The target is a ferric siderophore reductase C-terminal domain-containing protein from Dermatophilaceae.

Target sequence: MGAHPDLDDLAADITTHIGYVDVLAEGLGTALPHSCAQILTAQEAGEDPTASWREDVGRAQERRYRSAAPPTVGAAFVMQWYLQVVAVPAAFAAVLRDWVPDVSPEALRFDLDDVERYPVAESLGGSGIHRVPHPQMRLVEARKAYESHAMRFADSYSPGVKMGSRQRYGLVRDTWAASLDTARTSVLGEPSRLGLRESCCFLFALPGAITCSRCPRQRLR

Starting minibinder: MKFSREAKFALFQIFNFPGDDEEYLLAVRAILEEAAPGLTSEEVTEVRRLGLRHEFGSDEEVERLMQ

Predicted starting complex, target first:
Amino acid sequence: MGAHPDLDDLAADITTHIGYVDVLAEGLGTALPHSCAQILTAQEAGEDPTASWREDVGRAQERRYRSAAPPTVGAAFVMQWYLQVVAVPAAFAAVLRDWVPDVSPEALRFDLDDVERYPVAESLGGSGIHRVPHPQMRLVEARKAYESHAMRFADSYSPGVKMGSRQRYGLVRDTWAASLDTARTSVLGEPSRLGLRESCCFLFALPGAITCSRCPRQRLR
Amino acid sequence: MKFSREAKFALFQIFNFPGDDEEYLLAVRAILEEAAPGLTSEEVTEVRRLGLRHEFGSDEEVERLMQ
């Protein structure tokens, strides 16, 4: 299986615009260690494949803020960061290209930072691209592709803490909105237009953390 | 520019900060102040520029804010 030139070009563009993540087309070198397909298969079978990831994130947050992190912090961050792996290529393609990439679980793999455990690499694979020349239709199709994958994760995610449907589907929508906003600001040079979040980021739960105005707890301003 | 691990993490924290413009500027400053002992001066400058561009979009506005 050789490289996909269209995916290589998109991956290079995303990597250029987002300096902390390496995006690559599948087919060169060793496969990245985390398969979205394997994670979803395990979650849908009732297993908890992200448990160690959530624990690692919690420990990293405790080191940084020198305070015990509630388990809900790791649960929310891991879900958001998983969803970013899916949203970023879909959103960037919608802005940069006349097509949408395959962002199904089978097409996506990623790697995590050794210390802070956030995604630092992802690979784009799959069977091809889906051309959608009209920009507004492309945004609709890209969001649909993202949500098809994201909803499966959200529905099967069992993080060991209460996470209701409002929080789960809020994260799905917030992550898409944020990824699309990033693509627009990076590519088009437009200022960020991100509104209030639908889901709690739990950043306020950590001592010394800055309370954000986009948090739903700020609706009573 | 190729970023060290520490610079990448600072940039990741900035890109994921969900505050409004004023809170975002405070967050960029706070994140970089914490990270700066481990970064080169070149990395501090470039992380700041990319972080500001991520929220403000405009090269003109970023240049003004970098001053």

Every structure and binding outcome here is predicted by computation, not measured.

## Round 1: Phe17→Met and Pro18→Asp

In the binder's loop after helix 1, Phe17 rests against target Ile210 and Pro18 against target Cys212. Placed in the starting design, Phe17→Met and Pro18→Asp shift predicted binding unfavorably, so the start remains the parent.

Asp18 forms a salt bridge with target Arg214 and a backbone hydrogen bond to Ser213, but Met17 finds no steady partner. The lost hydrophobic packing may outweigh the polar gains, though neither substitution is tested alone.

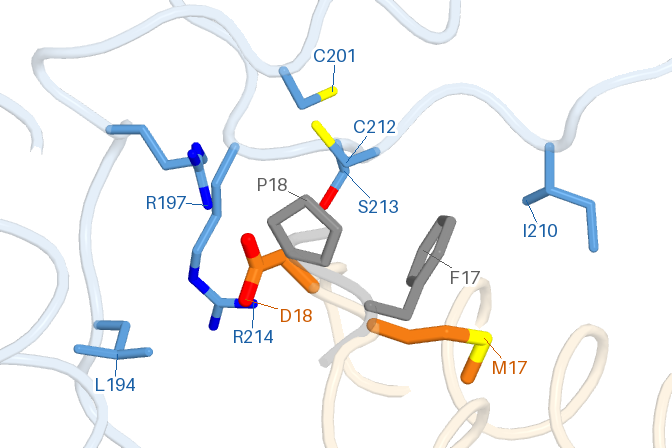
Phe17→Met and Pro18→Asp near target Ile210, Cys212 and Arg214, with old side chains gray, new ones orange and target residues blue. Dashes in these pictures mark polar contacts in a single prediction; the description keeps to bonds found in a majority of the models.

## Round 2: Asn16→Gln

Asn16, on binder helix 1, hydrogen-bonds to target Gln84. Lengthening it to glutamine raises predicted affinity, and this variant becomes the parent.

Gln16 keeps that bond, adds one to target Gln80 and lies against Phe204. The extra methylene probably lets the amide reach further.

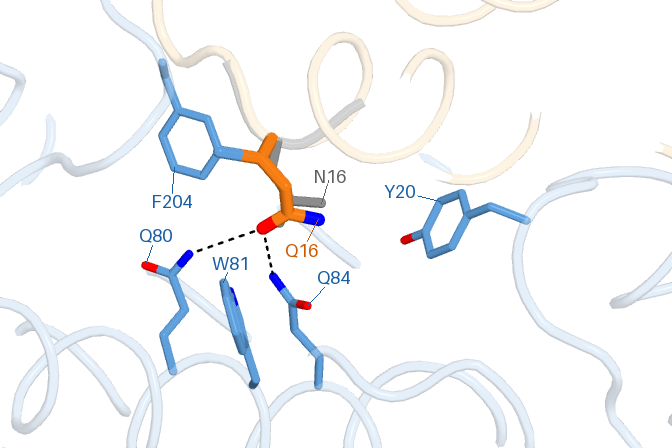
Asn16→Gln with target Gln80, Gln84 and Phe204.

## Round 3: Ala30→Ser

Ala30, on binder helix 2, only grazes target Pro207. Serine here has an essentially neutral influence on modelled binding and is not kept.

Ser30 makes no lasting target contact, so its hydroxyl appears to have nothing to contribute.

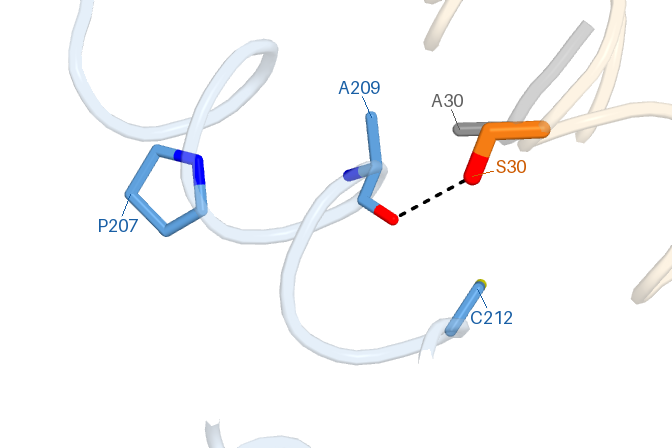
Ala30→Ser with target Pro207, Ala209 and Cys212.

## Round 4: His54→Ala

On binder helix 3, His54 contacts and hydrogen-bonds to target Thr182, while its backbone bonds to Thr185. Trimming it to alanine pushes predicted binding upward, and Ala54 joins Gln16 in the parent.

The backbone bond survives, and binder Arg53 and Glu55 now settle against target Ser186 and Ser192, respectively. A small side chain may let this stretch seat more snugly, repaying the lost histidine contacts.

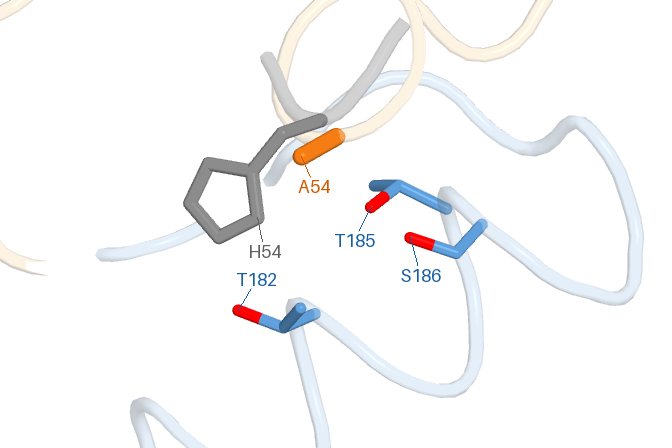
His54→Ala with target Thr182, Thr185 and Ser186.

## Round 5: Arg5→Leu and Phe9→Leu

On binder helix 1, Arg5 pairs with target Asp113 and touches Val115, while Phe9 lies against target Arg64, Glu116 and Tyr118. Placing leucine at both positions shifts predicted binding very unfavorably, and the parent stands.

The variant cannot be placed on the target with confidence, so its contacts are unknown. Removing a salt bridge and a broad aromatic surface together plausibly loosens this end of the helix.

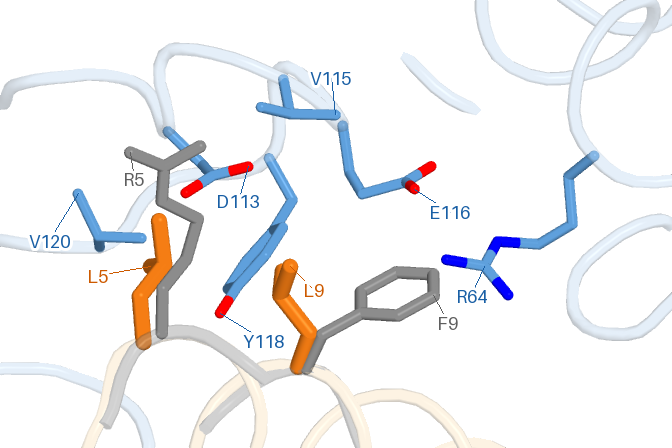
Arg5→Leu and Phe9→Leu laid onto the parent's pose, near target Arg64, Asp113, Val115 and Tyr118.

## Round 6: Gly57→Asn

Gly57, in the loop after binder helix 3, brushes target Thr185, Gly189 and Glu190. Asparagine here lowers predicted affinity and is dropped.

Asn57 has no stable partner, and the hydrogen bonds from binder Arg53 and Glu55 to the backbone of target Ser186 and Ser192 disappear. Glycine's small size or backbone freedom probably helps position those neighbours.

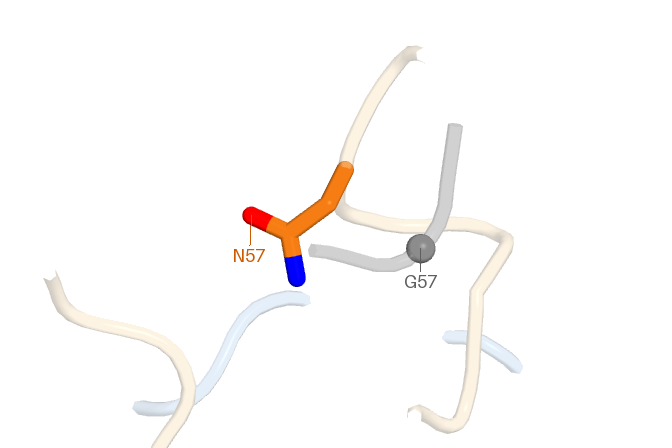
Gly57→Asn with the parent laid onto the new pose and no target residue close enough to draw.

## Round 7: Phe15→Ile

Phe15, on binder helix 1, sits against target Ile18, Tyr20 and Thr182. Isoleucine in this part of the interface strongly disfavors modelled binding, so Phe15 stays.

Of those partners, Ile15 retains only Tyr20, and binder Arg53 and Glu55 again lose their bonds to the target backbone. A shorter, branched side chain seems unable to span the patch, despite being hydrophobic.

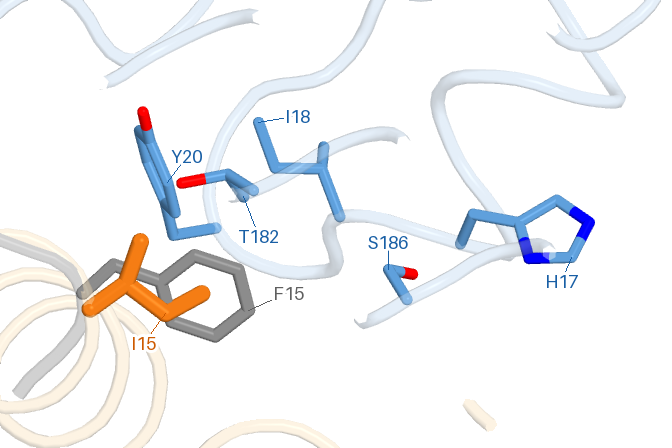
Phe15→Ile with target Ile18, Tyr20 and Thr182.

## Round 8: Leu11→Glu

Leu11, a turn earlier on binder helix 1, covers target Gly19 and Tyr20. Glutamate pushes predicted binding sharply downward and is not carried forward.

No reliable bound arrangement emerges. The likely cost is pressing a carboxylate, which prefers water, into a spot suited to nonpolar packing.

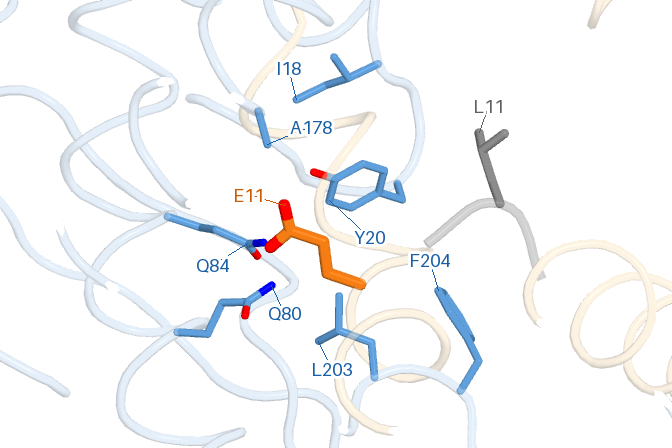
Leu11→Glu laid onto the parent's pose, with target residues including Ile18 and Tyr20.

## Round 9: Phe15→His

Histidine replaces binder Phe15, the ring that spans target Ile18, Tyr20 and Thr182. In the parent, this shifts computed binding unfavorably, and phenylalanine is retained.

His15, like Ile15, holds only target Tyr20, but the helix 3 hydrogen bonds survive and the penalty is smaller. Together the two variants suggest a need for both the size and the hydrophobicity of a phenyl ring.

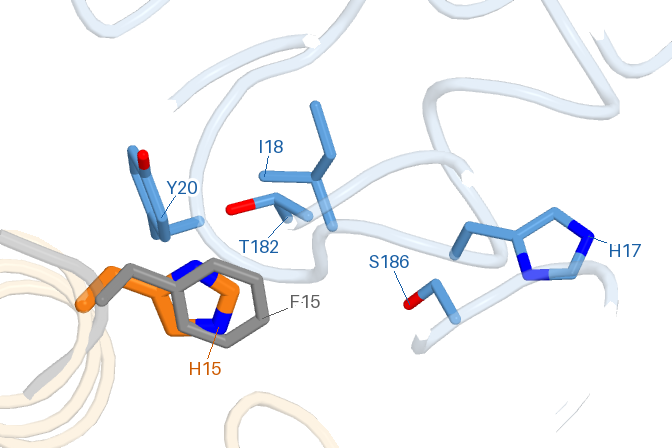
Phe15→His with target Ile18, Tyr20 and Thr182.

## Round 10: Phe12→Lys

Phe12, on binder helix 1, nestles among target Tyr20, Trp81 and Tyr118. Changing it to lysine lowers expected affinity, leaving the parent in place.

Lys12 touches the same rings and hydrogen-bonds to target Gln84, while binder Gln16 switches from Gln84 to Trp81. A flexible, charged chain is probably a poorer fit for this aromatic cluster, even with the same partners.

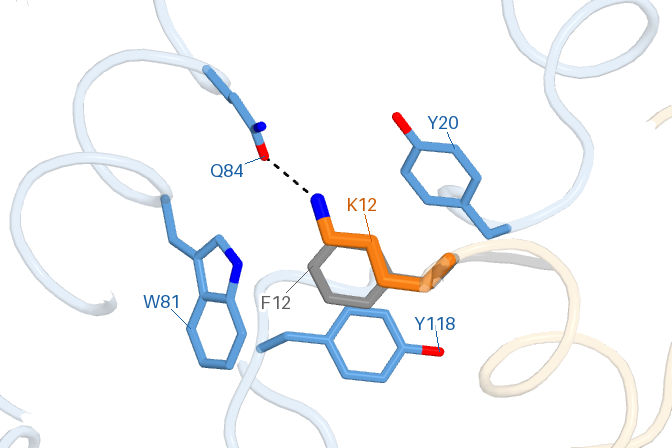
Phe12→Lys with target Tyr20, Trp81, Gln84 and Tyr118.

## Round 11: Ala54→Ile

Binder Ala54 meets target Thr185 through a backbone hydrogen bond. Isoleucine at this helix 3 site strongly disfavors predicted binding, so alanine stays.

Ile54 contacts target Thr185, Gly189, Glu190 and Pro191 but loses the hydrogen bond. Binder Pro18 also leaves target Arg197, Cys212 and Arg214 for Leu194. The bulk appears to displace the binder, consistent with alanine also outperforming histidine.

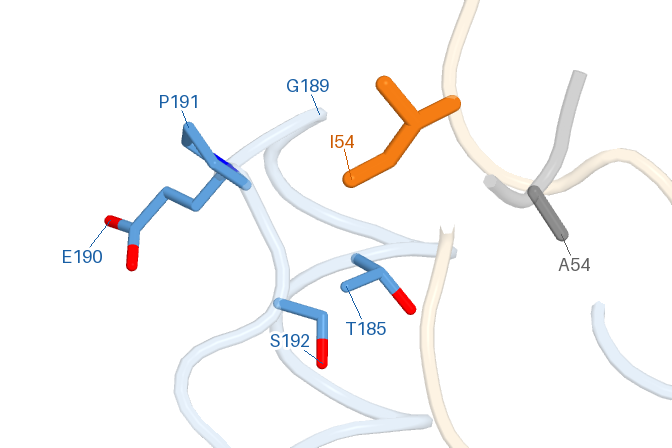
Ala54→Ile with the parent laid onto the new pose, near target Thr185, Gly189, Glu190 and Pro191.

## Round 12: Pro18→Glu and Glu55→Tyr

In the parent's loop, Pro18 touches target Arg197, Cys201 and Cys212 and makes a backbone bond to Arg214. On binder helix 3, Glu55 bonds to target Ser192 through both backbone and side chain. Together, Pro18→Glu and Glu55→Tyr push predicted binding upward, and both enter the parent.

Glu18 forms a salt bridge with target Arg197 and lies along Leu194. Tyr55 keeps the backbone bond and packing with target Ser192. The new charge pair is a plausible source of the gain, but its share cannot be separated from the tyrosine's.

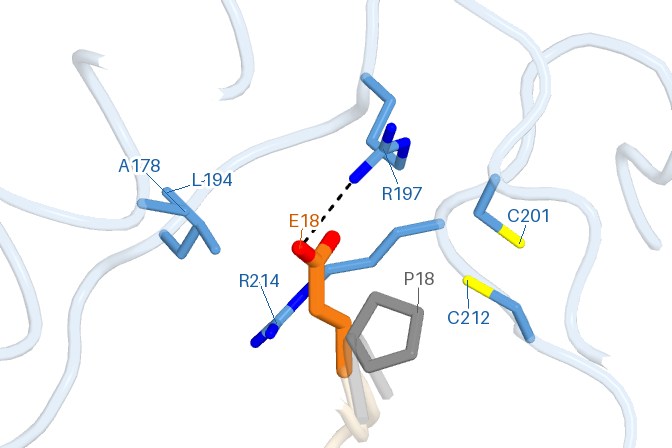
Pro18→Glu with target Leu194, Arg197, Cys212 and Arg214.

## Round 13: Ala30→Ser

In the current parent, Ala30 on helix 2 has no consistent target contact. Serine leaves predicted binding about where it was and is not adopted.

Ser30 just reaches target Ile210. As in round 3, the position seems too peripheral for so small a change to matter.

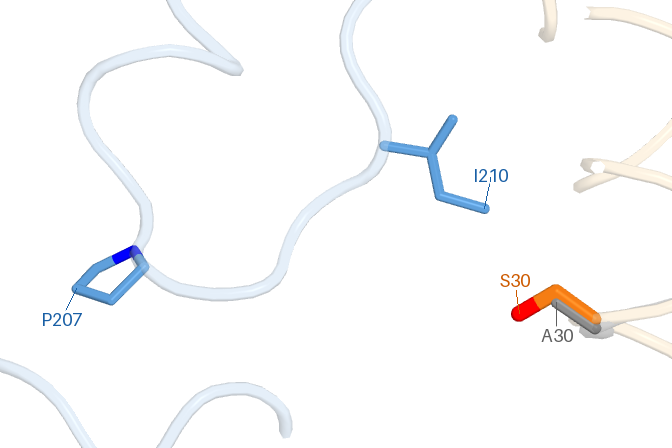
Ala30→Ser with target Pro207 and Ile210.

## Round 14: Asp20→Thr

Binder Asp20, in the loop before helix 2, makes glancing contact with target Ser213 and Arg214. Threonine keeps computed affinity roughly unchanged, and the parent stands.

Thr20 only skims target Ser213, which suggests that the aspartate's charge adds little despite the nearby arginine.

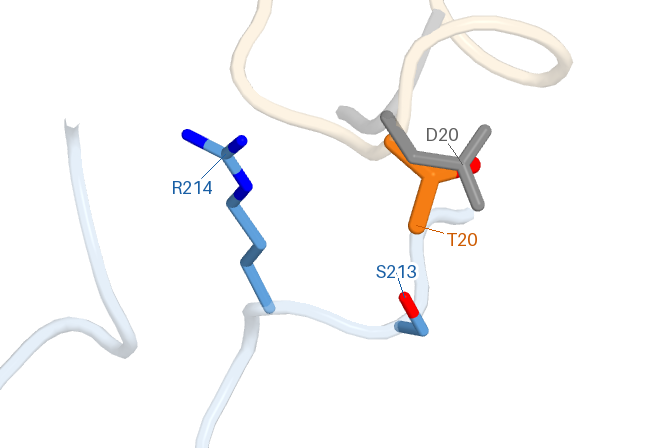
Asp20→Thr with target Ser213 and Arg214.

## Round 15: Glu23→Tyr and Arg53→Gln

Glu23, on binder helix 2, hydrogen-bonds to target Ser213, and Arg53, on helix 3, bonds to the backbone of target Ser186. The paired substitutions strongly disfavor modelled binding, and neither is kept.

Tyr23 leans on target Ile210 and Ser213 without a hydrogen bond, and Gln53 scarcely reaches target Thr185. Losing polar anchors on separate helices probably explains the drop, though either substitution could dominate.

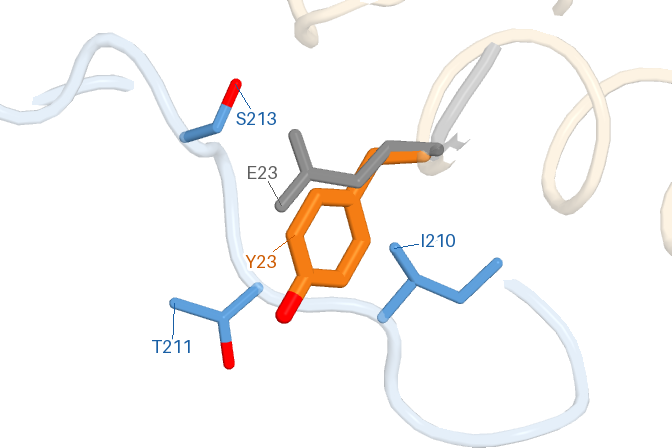
Glu23→Tyr with target Ile210, Thr211 and Ser213.

## Round 16: Leu26→Ile

Leu26, on binder helix 2, rests on target Ile210. Swapping it for its isomer pushes predicted binding essentially nowhere, so leucine remains.

Ile26 no longer holds that contact, implying that it carries little of the interface.

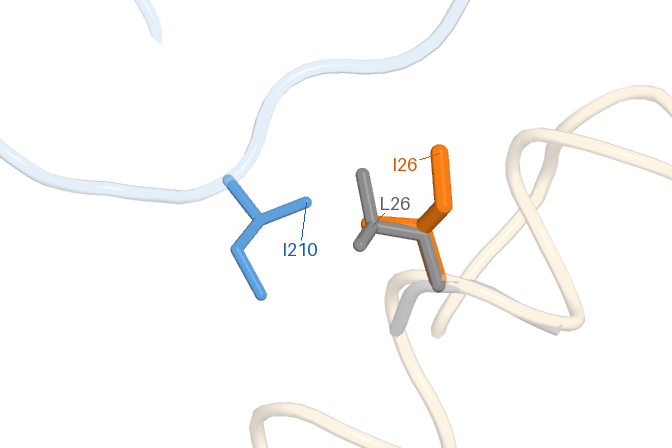
Leu26→Ile with target Ile210.

## Round 17: Arg5→Ile and Phe12→Leu

On binder helix 1, Arg5 forms salt bridges with target Asp113 and Asp114 and touches Val115, while Phe12 sits among target Tyr20, Trp81 and Tyr118. Placed in the parent, Arg5→Ile and Phe12→Leu shift predicted binding very unfavorably, and both are discarded.

Ile5 loses the salt bridges. Leu12 still meets the aromatic cluster, but binder Gln16 loses its bond to target Gln84, as it does with Lys12. Both charge pairing and ring shape may matter, although this round isolates neither.

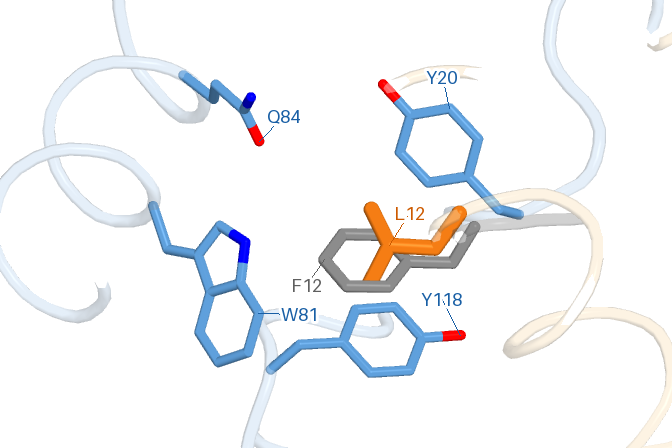
Phe12→Leu with target Tyr20, Trp81, Gln84 and Tyr118.

## The resulting design and what the target favors

The best design carries Asn16→Gln, Pro18→Glu, His54→Ala and Glu55→Tyr. Its predicted binding is far better than the start's, and its interface is modelled with confidence.

Final sequence: MKFSREAKFALFQIFQFEGDDEEYLLAVRAILEEAAPGLTSEEVTEVRRLGLRAYFGSDEEVERLMQ

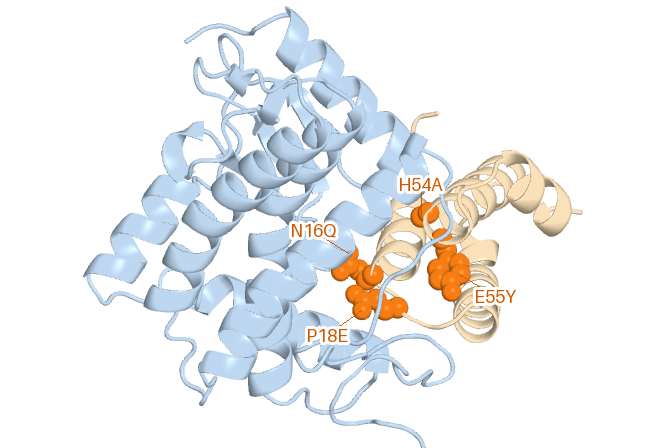
The final complex, with the target pale blue, the binder pale orange and side chains that differ from the start as orange spheres.

The predictions favor a hydrophobic face on binder helix 1 around target Tyr20, made of Leu11, Phe12 and Phe15. Each is supported by single substitutions. Beside them, glutamine is preferred to asparagine at position 16, facing target Gln84. On helix 3 and just beyond, they favor small residues, Ala54 and Gly57, which seem to let their neighbours engage target Ser186 and Ser192.

Other preferences rest on paired substitutions and are less certain. These are binder Arg5 against target Asp113 and Asp114, Phe9 against target Tyr118, Phe17 against target Ile210, and Glu18 against target Arg197, accompanied by Tyr55. The same caution applies to the hydrogen bonds from binder Glu23 and Arg53. Binder positions 20, 26 and 30 tolerate the modest changes tried, without benefit.

The predictions argue against a carboxylate at binder position 11, lysine at 12, a smaller or more polar side chain at 15, and added bulk at 54 or 57, even where the new residue makes contacts of its own.